# Editing a nanobody against the small subunit of exodeoxyribonuclease 7

The small subunit of exodeoxyribonuclease 7 presents a chemically mixed site. Acidic side chains, lysines and histidines lie among nonpolar residues, on helices and an adjoining loop. A binder has to cover this surface while compensating any polar group that it takes out of water.

Target sequence: MSEEEHKEHAPTFEEAMEHLEQIVTKLEENDVPLEKAIDLFQEGMALSKICHDKLESVSKKMDQMISSDGESKPFTLREDDQQ

Starting nanobody: QVQLVESGGGLVQAGGSLRLSCAASGRTSDTKSYGWFRQAPGKEREFVAAIRLLTDYTYYADSVKGRFTISRDNAKNTVYLQMNSLKPEDTAVYYCAAGEPNQIFQDYTENVDYWGQGTQVTVSS

Structure prediction before any mutation:
Amino acid sequence: MSEEEHKEHAPTFEEAMEHLEQIVTKLEENDVPLEKAIDLFQEGMALSKICHDKLESVSKKMDQMISSDGESKPFTLREDDQQ
Amino acid sequence: QVQLVESGGGLVQAGGSLRLSCAASGRTSDTKSYGWFRQAPGKEREFVAAIRLLTDYTYYADSVKGRFTISRDNAKNTVYLQMNSLKPEDTAVYYCAAGEPNQIFQDYTENVDYWGQGTQVTVSS
Repeated sequence: MSEEEHKEHAPTFEEAMEHLEQIVTKLEENDVPLEKAIDLFQEGMALSKICHDKLESVSKKMDQMISSDGESKPFTLREDDQQ
Repeated sequence: QVQLVESGGGLVQAGGSLRLSCAASGRTSDTKSYGWFRQAPGKEREFVAAIRLLTDYTYYADSVKGRFTISRDNAKNTVYLQMNSLKPEDTAVYYCAAGEPNQIFQDYTENVDYWGQGTQVTVSS
């Protein structure tokens, strides 16, 4: 199945971050026409959401590994009055 | 209201190069991204490359990274795909696409605003 379909859709997290950094750099330049700035900002918001969603997915996986209850900790935690 | 016309396809030996052109005409001011897709016989149309017009940021499918380069000439409303180190696996009809940035990616093809008619690229071994 490798290299066919189901490869990560562009943009990947890294591509989206790289592109977002370039958008921010362009927005920080002087002399950006307002219309261009609005379009850059809109594209940057879409990329930022992609990055956020990818990070949130990782965060959810980590929370589930630690515990959905927080304290129950099936893997890395123990209830711990005792300790 | 945007027309896309591809050209530059043809037959080329493996290892060779071709440059595809996509001339855009009509109301192109609303277009924020161009891209190239390809479709081999019996396969789904697949993403090849895209360029974002505000940043000139480019995206490539893994299968073409390092070999293909997308670029554009803003004055001519023309997008190019430079294809180097061609392989028989690159044989396909190549389509130019235009639209919003989030449309010119794999799996978003049903929402692409405009497609060209395609140009055939055949790479012989």

All structures and binding effects described here are computed rather than measured. Residues are numbered sequentially along each chain, not by an antibody scheme. Each trial edits the baseline, the best design so far, which at first is the starting nanobody. Edited residues always belong to the binder, and its binding loops are called CDR1, CDR2 and CDR3.

## Trial 1: Y57->D and Y59->R

In CDR2, Y57 hydrogen-bonds to target E18 and the E15 backbone, and rests against E18, H19 and Q22. Y59 covers target P11, E15 and H19 and hydrogen-bonds to H19. Binding under these edits is predicted to be greatly impaired.

The variant has no reliable pose. Both new side chains are charged, and they probably cannot replace the broad contact of aromatic rings.

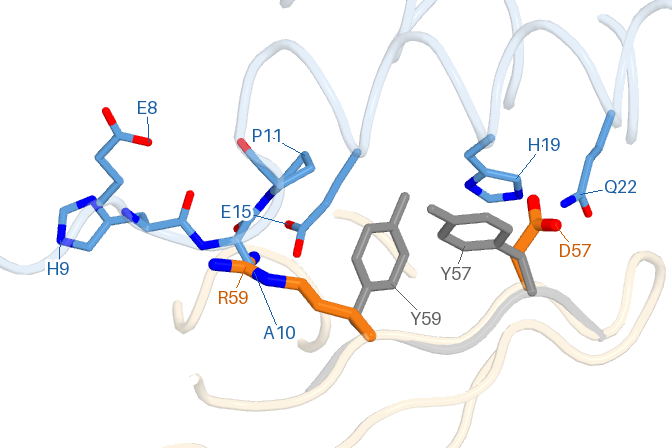
Y57->D and Y59->R are overlaid on the baseline pose near target E15, H19 and Q22, with old side chains gray, new ones orange and target residues blue. These views use one predicted model apiece and draw its polar contacts as dashes; a bond that most other predictions lack is treated as absent in the text.

## Trial 2: K32->H and Y59->K

K32 in CDR1 only grazes target D39, while Y59 spans target P11, E15 and H19. These edits likely make a much looser binder than the baseline, according to the prediction.

The new contacts are uncertain. Because K32 touches so little, suspicion falls on position 59, where a flexible lysine replaces a flat ring.

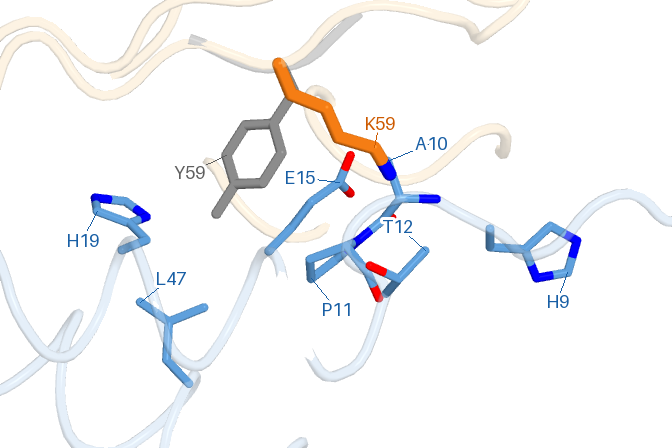
Y59->K is laid onto the baseline pose beside target P11, E15 and H19.

## Trial 3: Y57->F and P101->I

Here the edits remove the hydroxyl of Y57, a hydrogen-bond partner of target E18, and replace CDR3 residue P101, which leans on target E43. Predicted binding is diminished.

No dependable pose shows why. Proline restricts the backbone, so isoleucine may loosen CDR3, but the two effects cannot be separated.

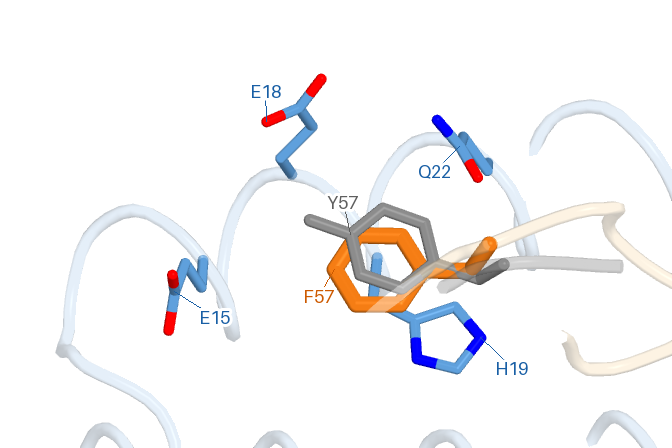
Y57->F is shown with target E15, E18, H19 and Q22.

## Trial 4: Y57->E and Y59->F

Both tyrosines touch target H19, and Y59 also hydrogen-bonds to it. Relative to the baseline, these edits sharply weaken the modelled association.

The binder's placement is unresolved. Glutamate could be repelled by target E15 and E18, and phenylalanine keeps a ring at 59 but has no side-chain group for hydrogen bonding.

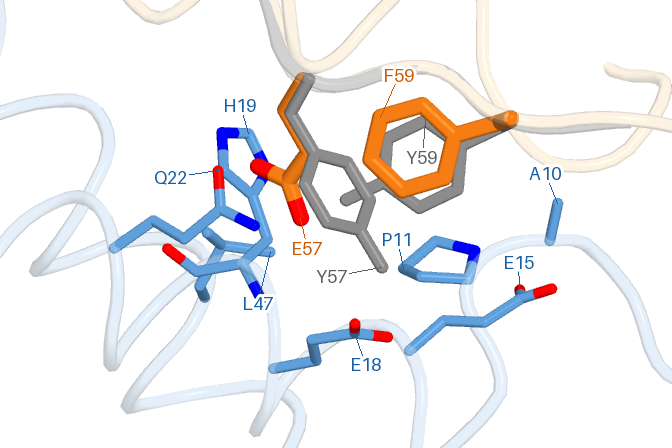
Y57->E and Y59->F are overlaid on the baseline pose near target E15, E18 and H19.

## Trial 5: Y57->T and D107->Y

Y57 lies across target E18, H19 and Q22, while D107 in CDR3 touches and hydrogen-bonds to H9 in the target's loop. With these edits, the prediction is that the binder may well bind far less avidly.

No clear arrangement emerges. Threonine lacks the reach of a ring, and tyrosine may be too bulky to reproduce the aspartate's hydrogen bond.

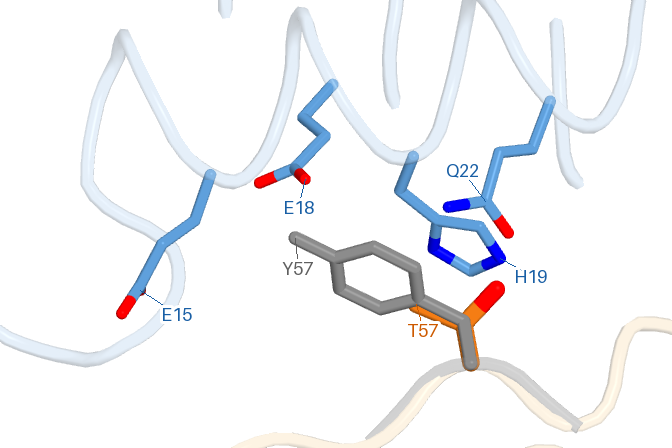
Y57->T is placed on the baseline pose beside target E18, H19 and Q22.

## Trial 6: T55->E and D107->T

T55 in CDR2 contacts target H19 and K26 and hydrogen-bonds to the histidine. D107 bonds to target H9. Binding under this pair is expected to be severely impaired.

A glutamate near target K26 might suggest a salt bridge, but no trustworthy pose supports one. Target E43 is also nearby and could repel the added charge.

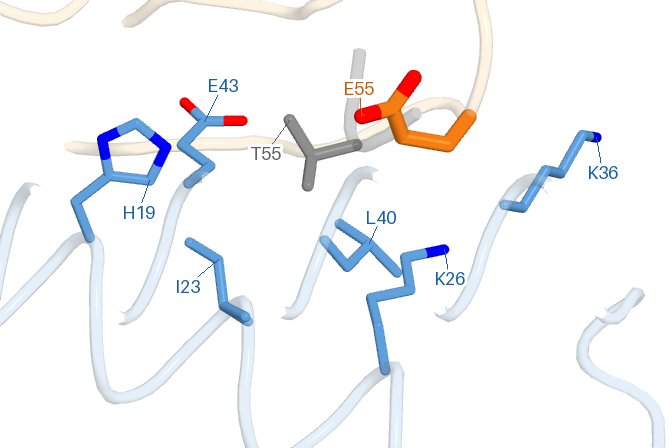
T55->E appears among target H19, K26 and E43.

## Trial 7: Y57->N and D107->L

Y57 hydrogen-bonds to target E15 and E18, and D107 to target H9. In the prediction, these edits likely make a looser binder than the baseline.

The contacts cannot be assigned. Asparagine can hydrogen-bond but covers less surface than tyrosine, and a leucine side chain cannot hydrogen-bond at all, so either may contribute.

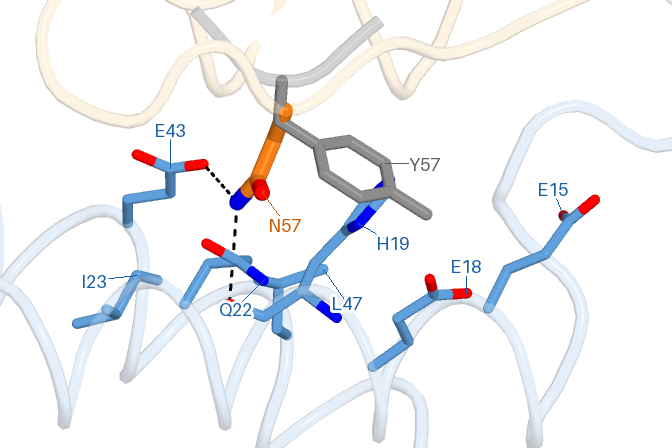
Y57->N is shown near target E15, E18, H19 and Q22.

## Trial 8: L54->F and D107->E

Here two enlargements are examined, at L54 in CDR2, which rests on target D39 and L40, and at D107 beside target H9. Computed binding is diminished by them.

The pose is uncertain. Each edit keeps the general chemistry of its position, so the loss hints that size or geometry matters at one or both.

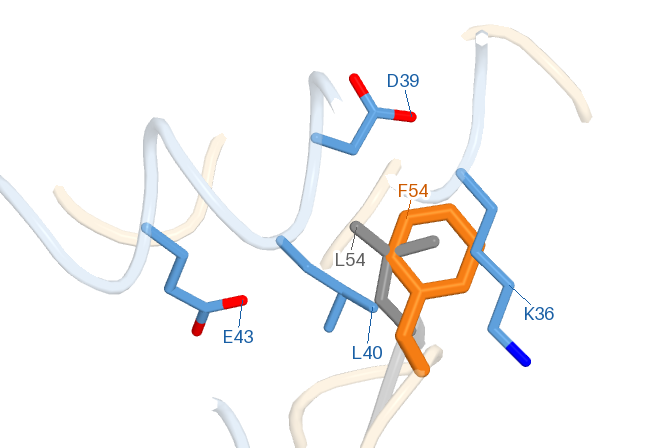
L54->F is drawn with target K36, D39, L40 and E43.

## Trial 9: Y57->I and Q106->T

Y57 sits against target E18, H19 and Q22, whereas Q106 in CDR3 merely brushes target H9. Relative to the baseline, the edits greatly weaken the predicted association.

No convincing complex results. Isoleucine is nonpolar, but its branched shape may be a poor substitute for a flat ring. A cost from the threonine cannot be excluded.

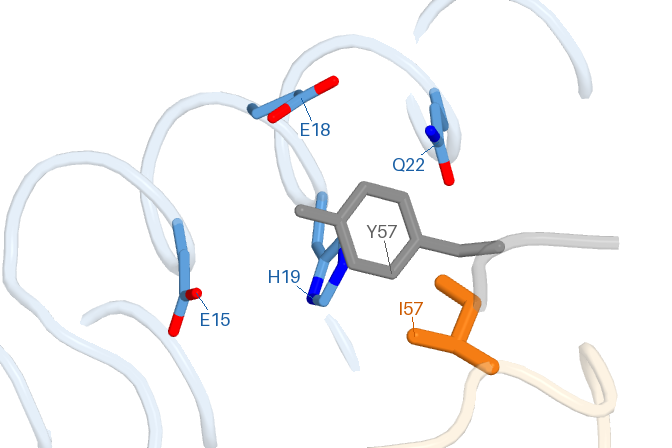
Y57->I appears beside target E15, E18, H19 and Q22.

## Trial 10: L54->V and Y59->H

L54 contacts target D39 and L40, and Y59 contacts target P11, E15 and H19. Modelled binding under these edits is strongly impaired.

Without a settled pose, the reason is tentative. Both side chains become shorter, and histidine, although aromatic and polar, may not reach the tyrosine's hydrogen-bond partner.

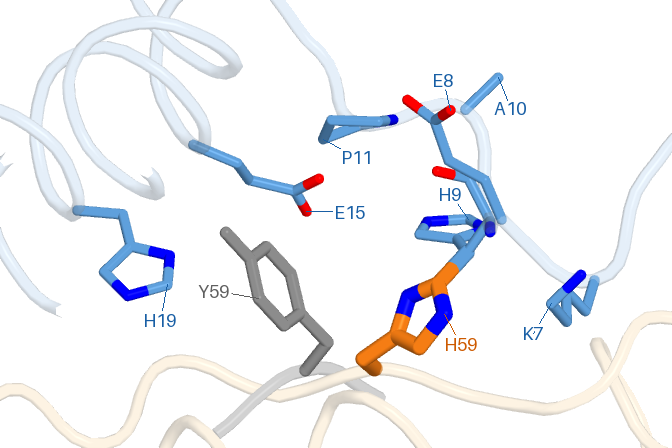
Y59->H is shown with target P11, E15 and H19.

## Trial 11: L54->D and F105->L

L54 lies on target D39 and L40, while F105 in CDR3 covers target A10 and P11. These edits are predicted to make a much looser binder than the baseline.

The variant cannot be placed with confidence. Aspartate would plausibly be repelled by target D39 and E43, and leucine offers the target's loop less surface than phenylalanine.

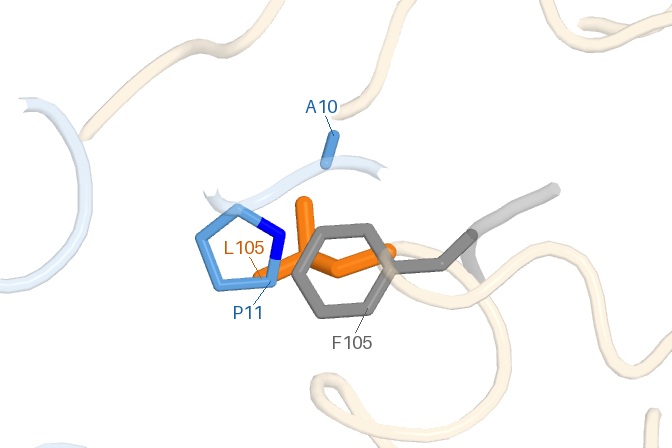
F105->L is overlaid on the baseline pose beside target A10 and P11.

## Trial 12: T55->F and Y59->N

T55 and Y59 both touch target H19 and hydrogen-bond to it. By computation, replacing them likely makes a far looser binder than the baseline.

No reliable contacts can be read. Phenylalanine may crowd position 55, while asparagine gives up both the ring and the reach of Y59.

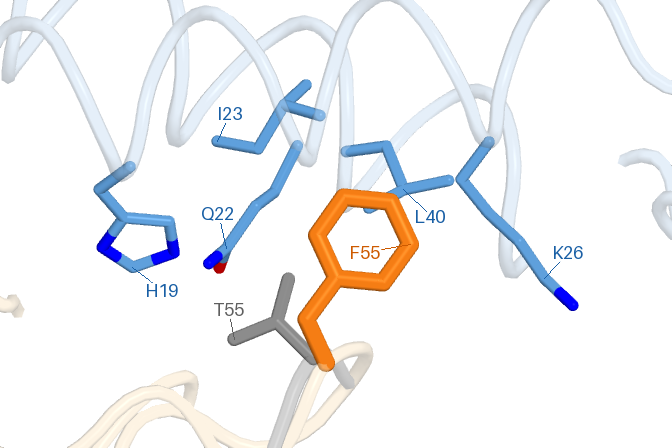
T55->F is drawn among target H19, I23, K26 and L40.

## Trial 13: R52->L and L54->T

Here two CDR2 edits are examined. R52 touches target H19 and forms a salt bridge with E43, and L54 rests on target D39 and L40. Predicted binding is greatly enhanced, and both edits enter the baseline.

L52 now lies against target E43. T54 keeps the leucine's contacts and hydrogen-bonds to E43 through both backbone and side chain. Binder T55 also gains a hydrogen bond to E43, while binder N102 and Y108 reach target A46 and I50, respectively. T55 no longer lies against target H19, and Y57 releases target E18.

Short neutral donors appear to serve this glutamate better than the long, flexible arginine, so a salt bridge can be worth trading away. Neither edit can be credited alone.

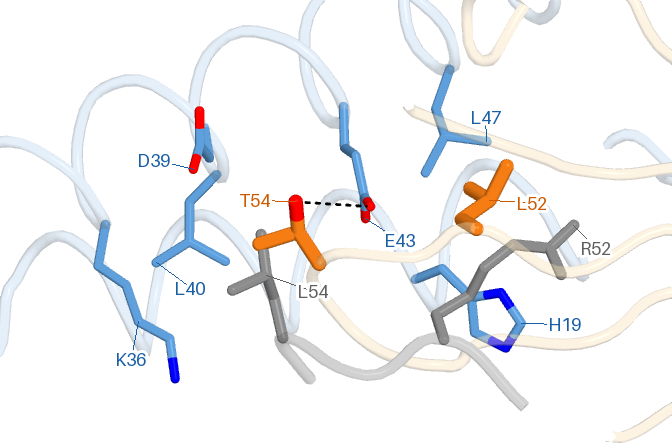
R52->L and L54->T are shown with target H19, D39, L40 and E43.

## Trial 14: F105->L and Q106->T

In the new baseline, F105 touches target P11 and I50, and Q106 rests on target H9. Relative to it, these edits weaken the computed association by a large margin.

L105 keeps both partners, but T106 makes no lasting contact. Binder D107 now leans on target H9, while binder Y108 loses target I50 and D53. The edits may shift CDR3, so that part of the cost falls on an unedited neighbor.

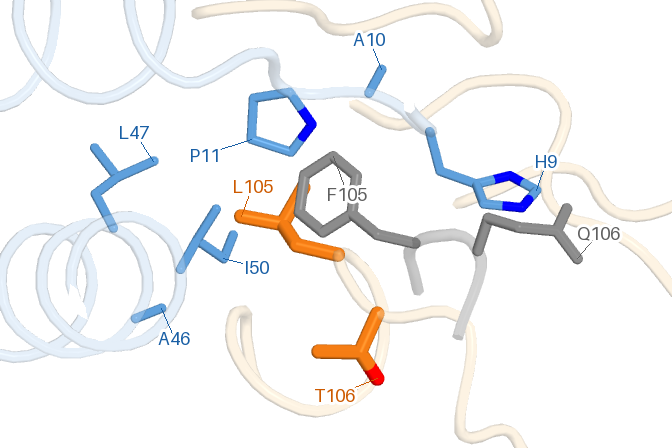
F105->L and Q106->T appear with target H9, P11 and I50.

## Trial 15: P101->I and Q103->D

In CDR3, P101 contacts target E43, and Q103 has no persistent partner. With these edits, the modelled binder may well bind much less avidly.

The pose is unresolved. Both variants carrying P101->I fare poorly, consistent with proline shaping the loop, although adding an aspartate near an acidic surface could also hurt.

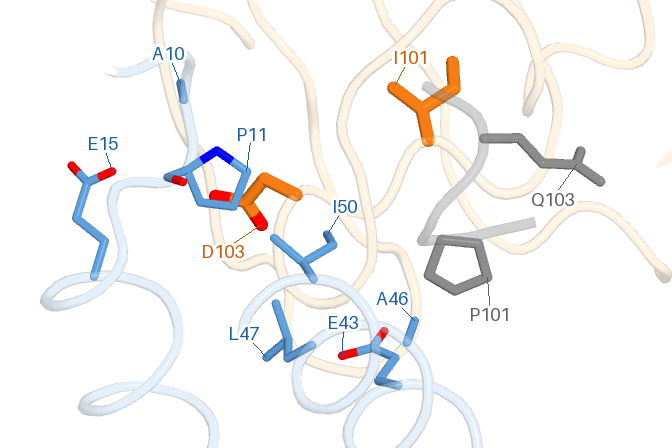
P101->I and Q103->D are laid onto the baseline pose near target E43, A46 and I50.

## Trial 16: T58->V and Y108->L

T58 in CDR2 scarcely reaches target H19. Y108 in CDR3 lies on target I50 and hydrogen-bonds to D53. Binding under these edits is predicted to be heavily impaired.

Neither new residue holds a steady target contact, although binder Y57 regains its bond to target E18. The likelier cause is the loss of Y108, whose ring and hydroxyl suit adjacent nonpolar and acidic partners.

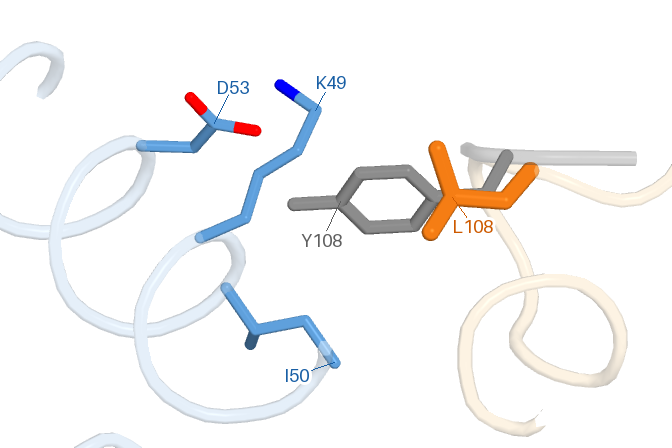
Y108->L is shown beside target K49, I50 and D53.

## Trial 17: Y59->H and Q106->S

Y59 still covers target P11, E15 and H19, and Q106 touches target H9. These edits are expected to make a far looser binder than the baseline.

No firm pose is found. Every replacement of Y59 has accompanied a large predicted loss, which suggests that ring and hydroxyl both matter, though each came with a second edit.

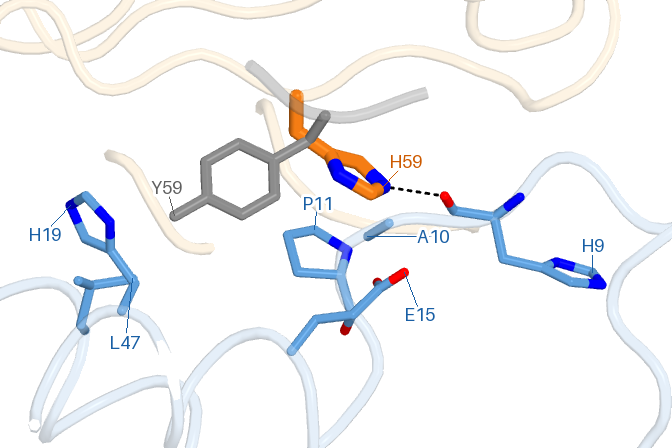
Y59->H is drawn near target P11, E15 and H19.

## Trial 18: T55->M and Y57->F

Here the edits fall on T55, which touches target I23 and hydrogen-bonds to E43, and Y57, which covers target H19, Q22 and I23 and hydrogen-bonds to Q22. Predicted binding is enhanced, and both edits are kept.

M55 reaches target L40 and retains the backbone bond to E43. F57 loses the bond to Q22 but keeps the ring's contacts and adds target L47. Binder L52 also gains L47, N102 gains target I50, and P101 moves from target E43 to A46.

Added nonpolar contact seems to outweigh the lost side-chain hydrogen bonds. Y57->F was also part of the loss in trial 3, so its value cannot be judged apart from its companion edit and baseline.

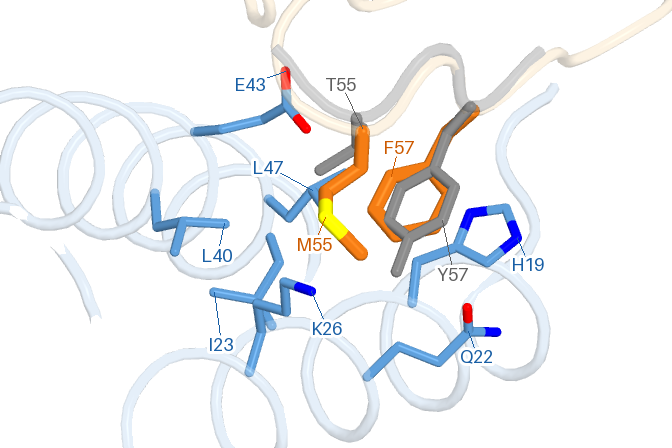
T55->M and Y57->F appear with target H19, Q22, I23, L40, E43 and L47.

## The final design

The best design comes from trial 18 and carries R52->L, L54->T, T55->M and Y57->F, all in CDR2. It is predicted to bind far better than the start, with a confidently modelled interface.

Final sequence: QVQLVESGGGLVQAGGSLRLSCAASGRTSDTKSYGWFRQAPGKEREFVAAILLTMDFTYYADSVKGRFTISRDNAKNTVYLQMNSLKPEDTAVYYCAAGEPNQIFQDYTENVDYWGQGTQVTVSS

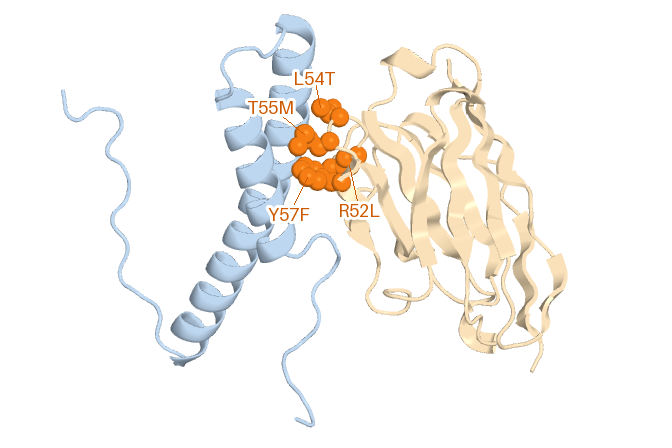
The final complex shows the target in pale blue and the binder in pale orange, with side chains that differ from the start as orange spheres.

## What this target wants from a binder

The predictions favor neutral hydrogen-bond donors at target E43, supplied by binder T54 and the backbone at 55. Around them they favor nonpolar side chains: L52 against target L47, M55 against L40, and an aromatic ring at 57 across H19, Q22, I23 and L47.

They also favor keeping tyrosine at 59 for target H19 and at 108 for target I50 and D53. In CDR3, the favored design retains proline at 101, a ring at 105 against target A10, P11 and I50, and polar Q106 and D107 at target H9. Binder N102 and framework residues F47 and K65 also make contacts, but their alternatives are untested.

The predictions disfavor new acidic side chains near the target's carboxylates, nonaromatic residues at 57 and replacements of Y59. Because every trial pairs two edits, these preferences are firmer for the combinations than for any single position.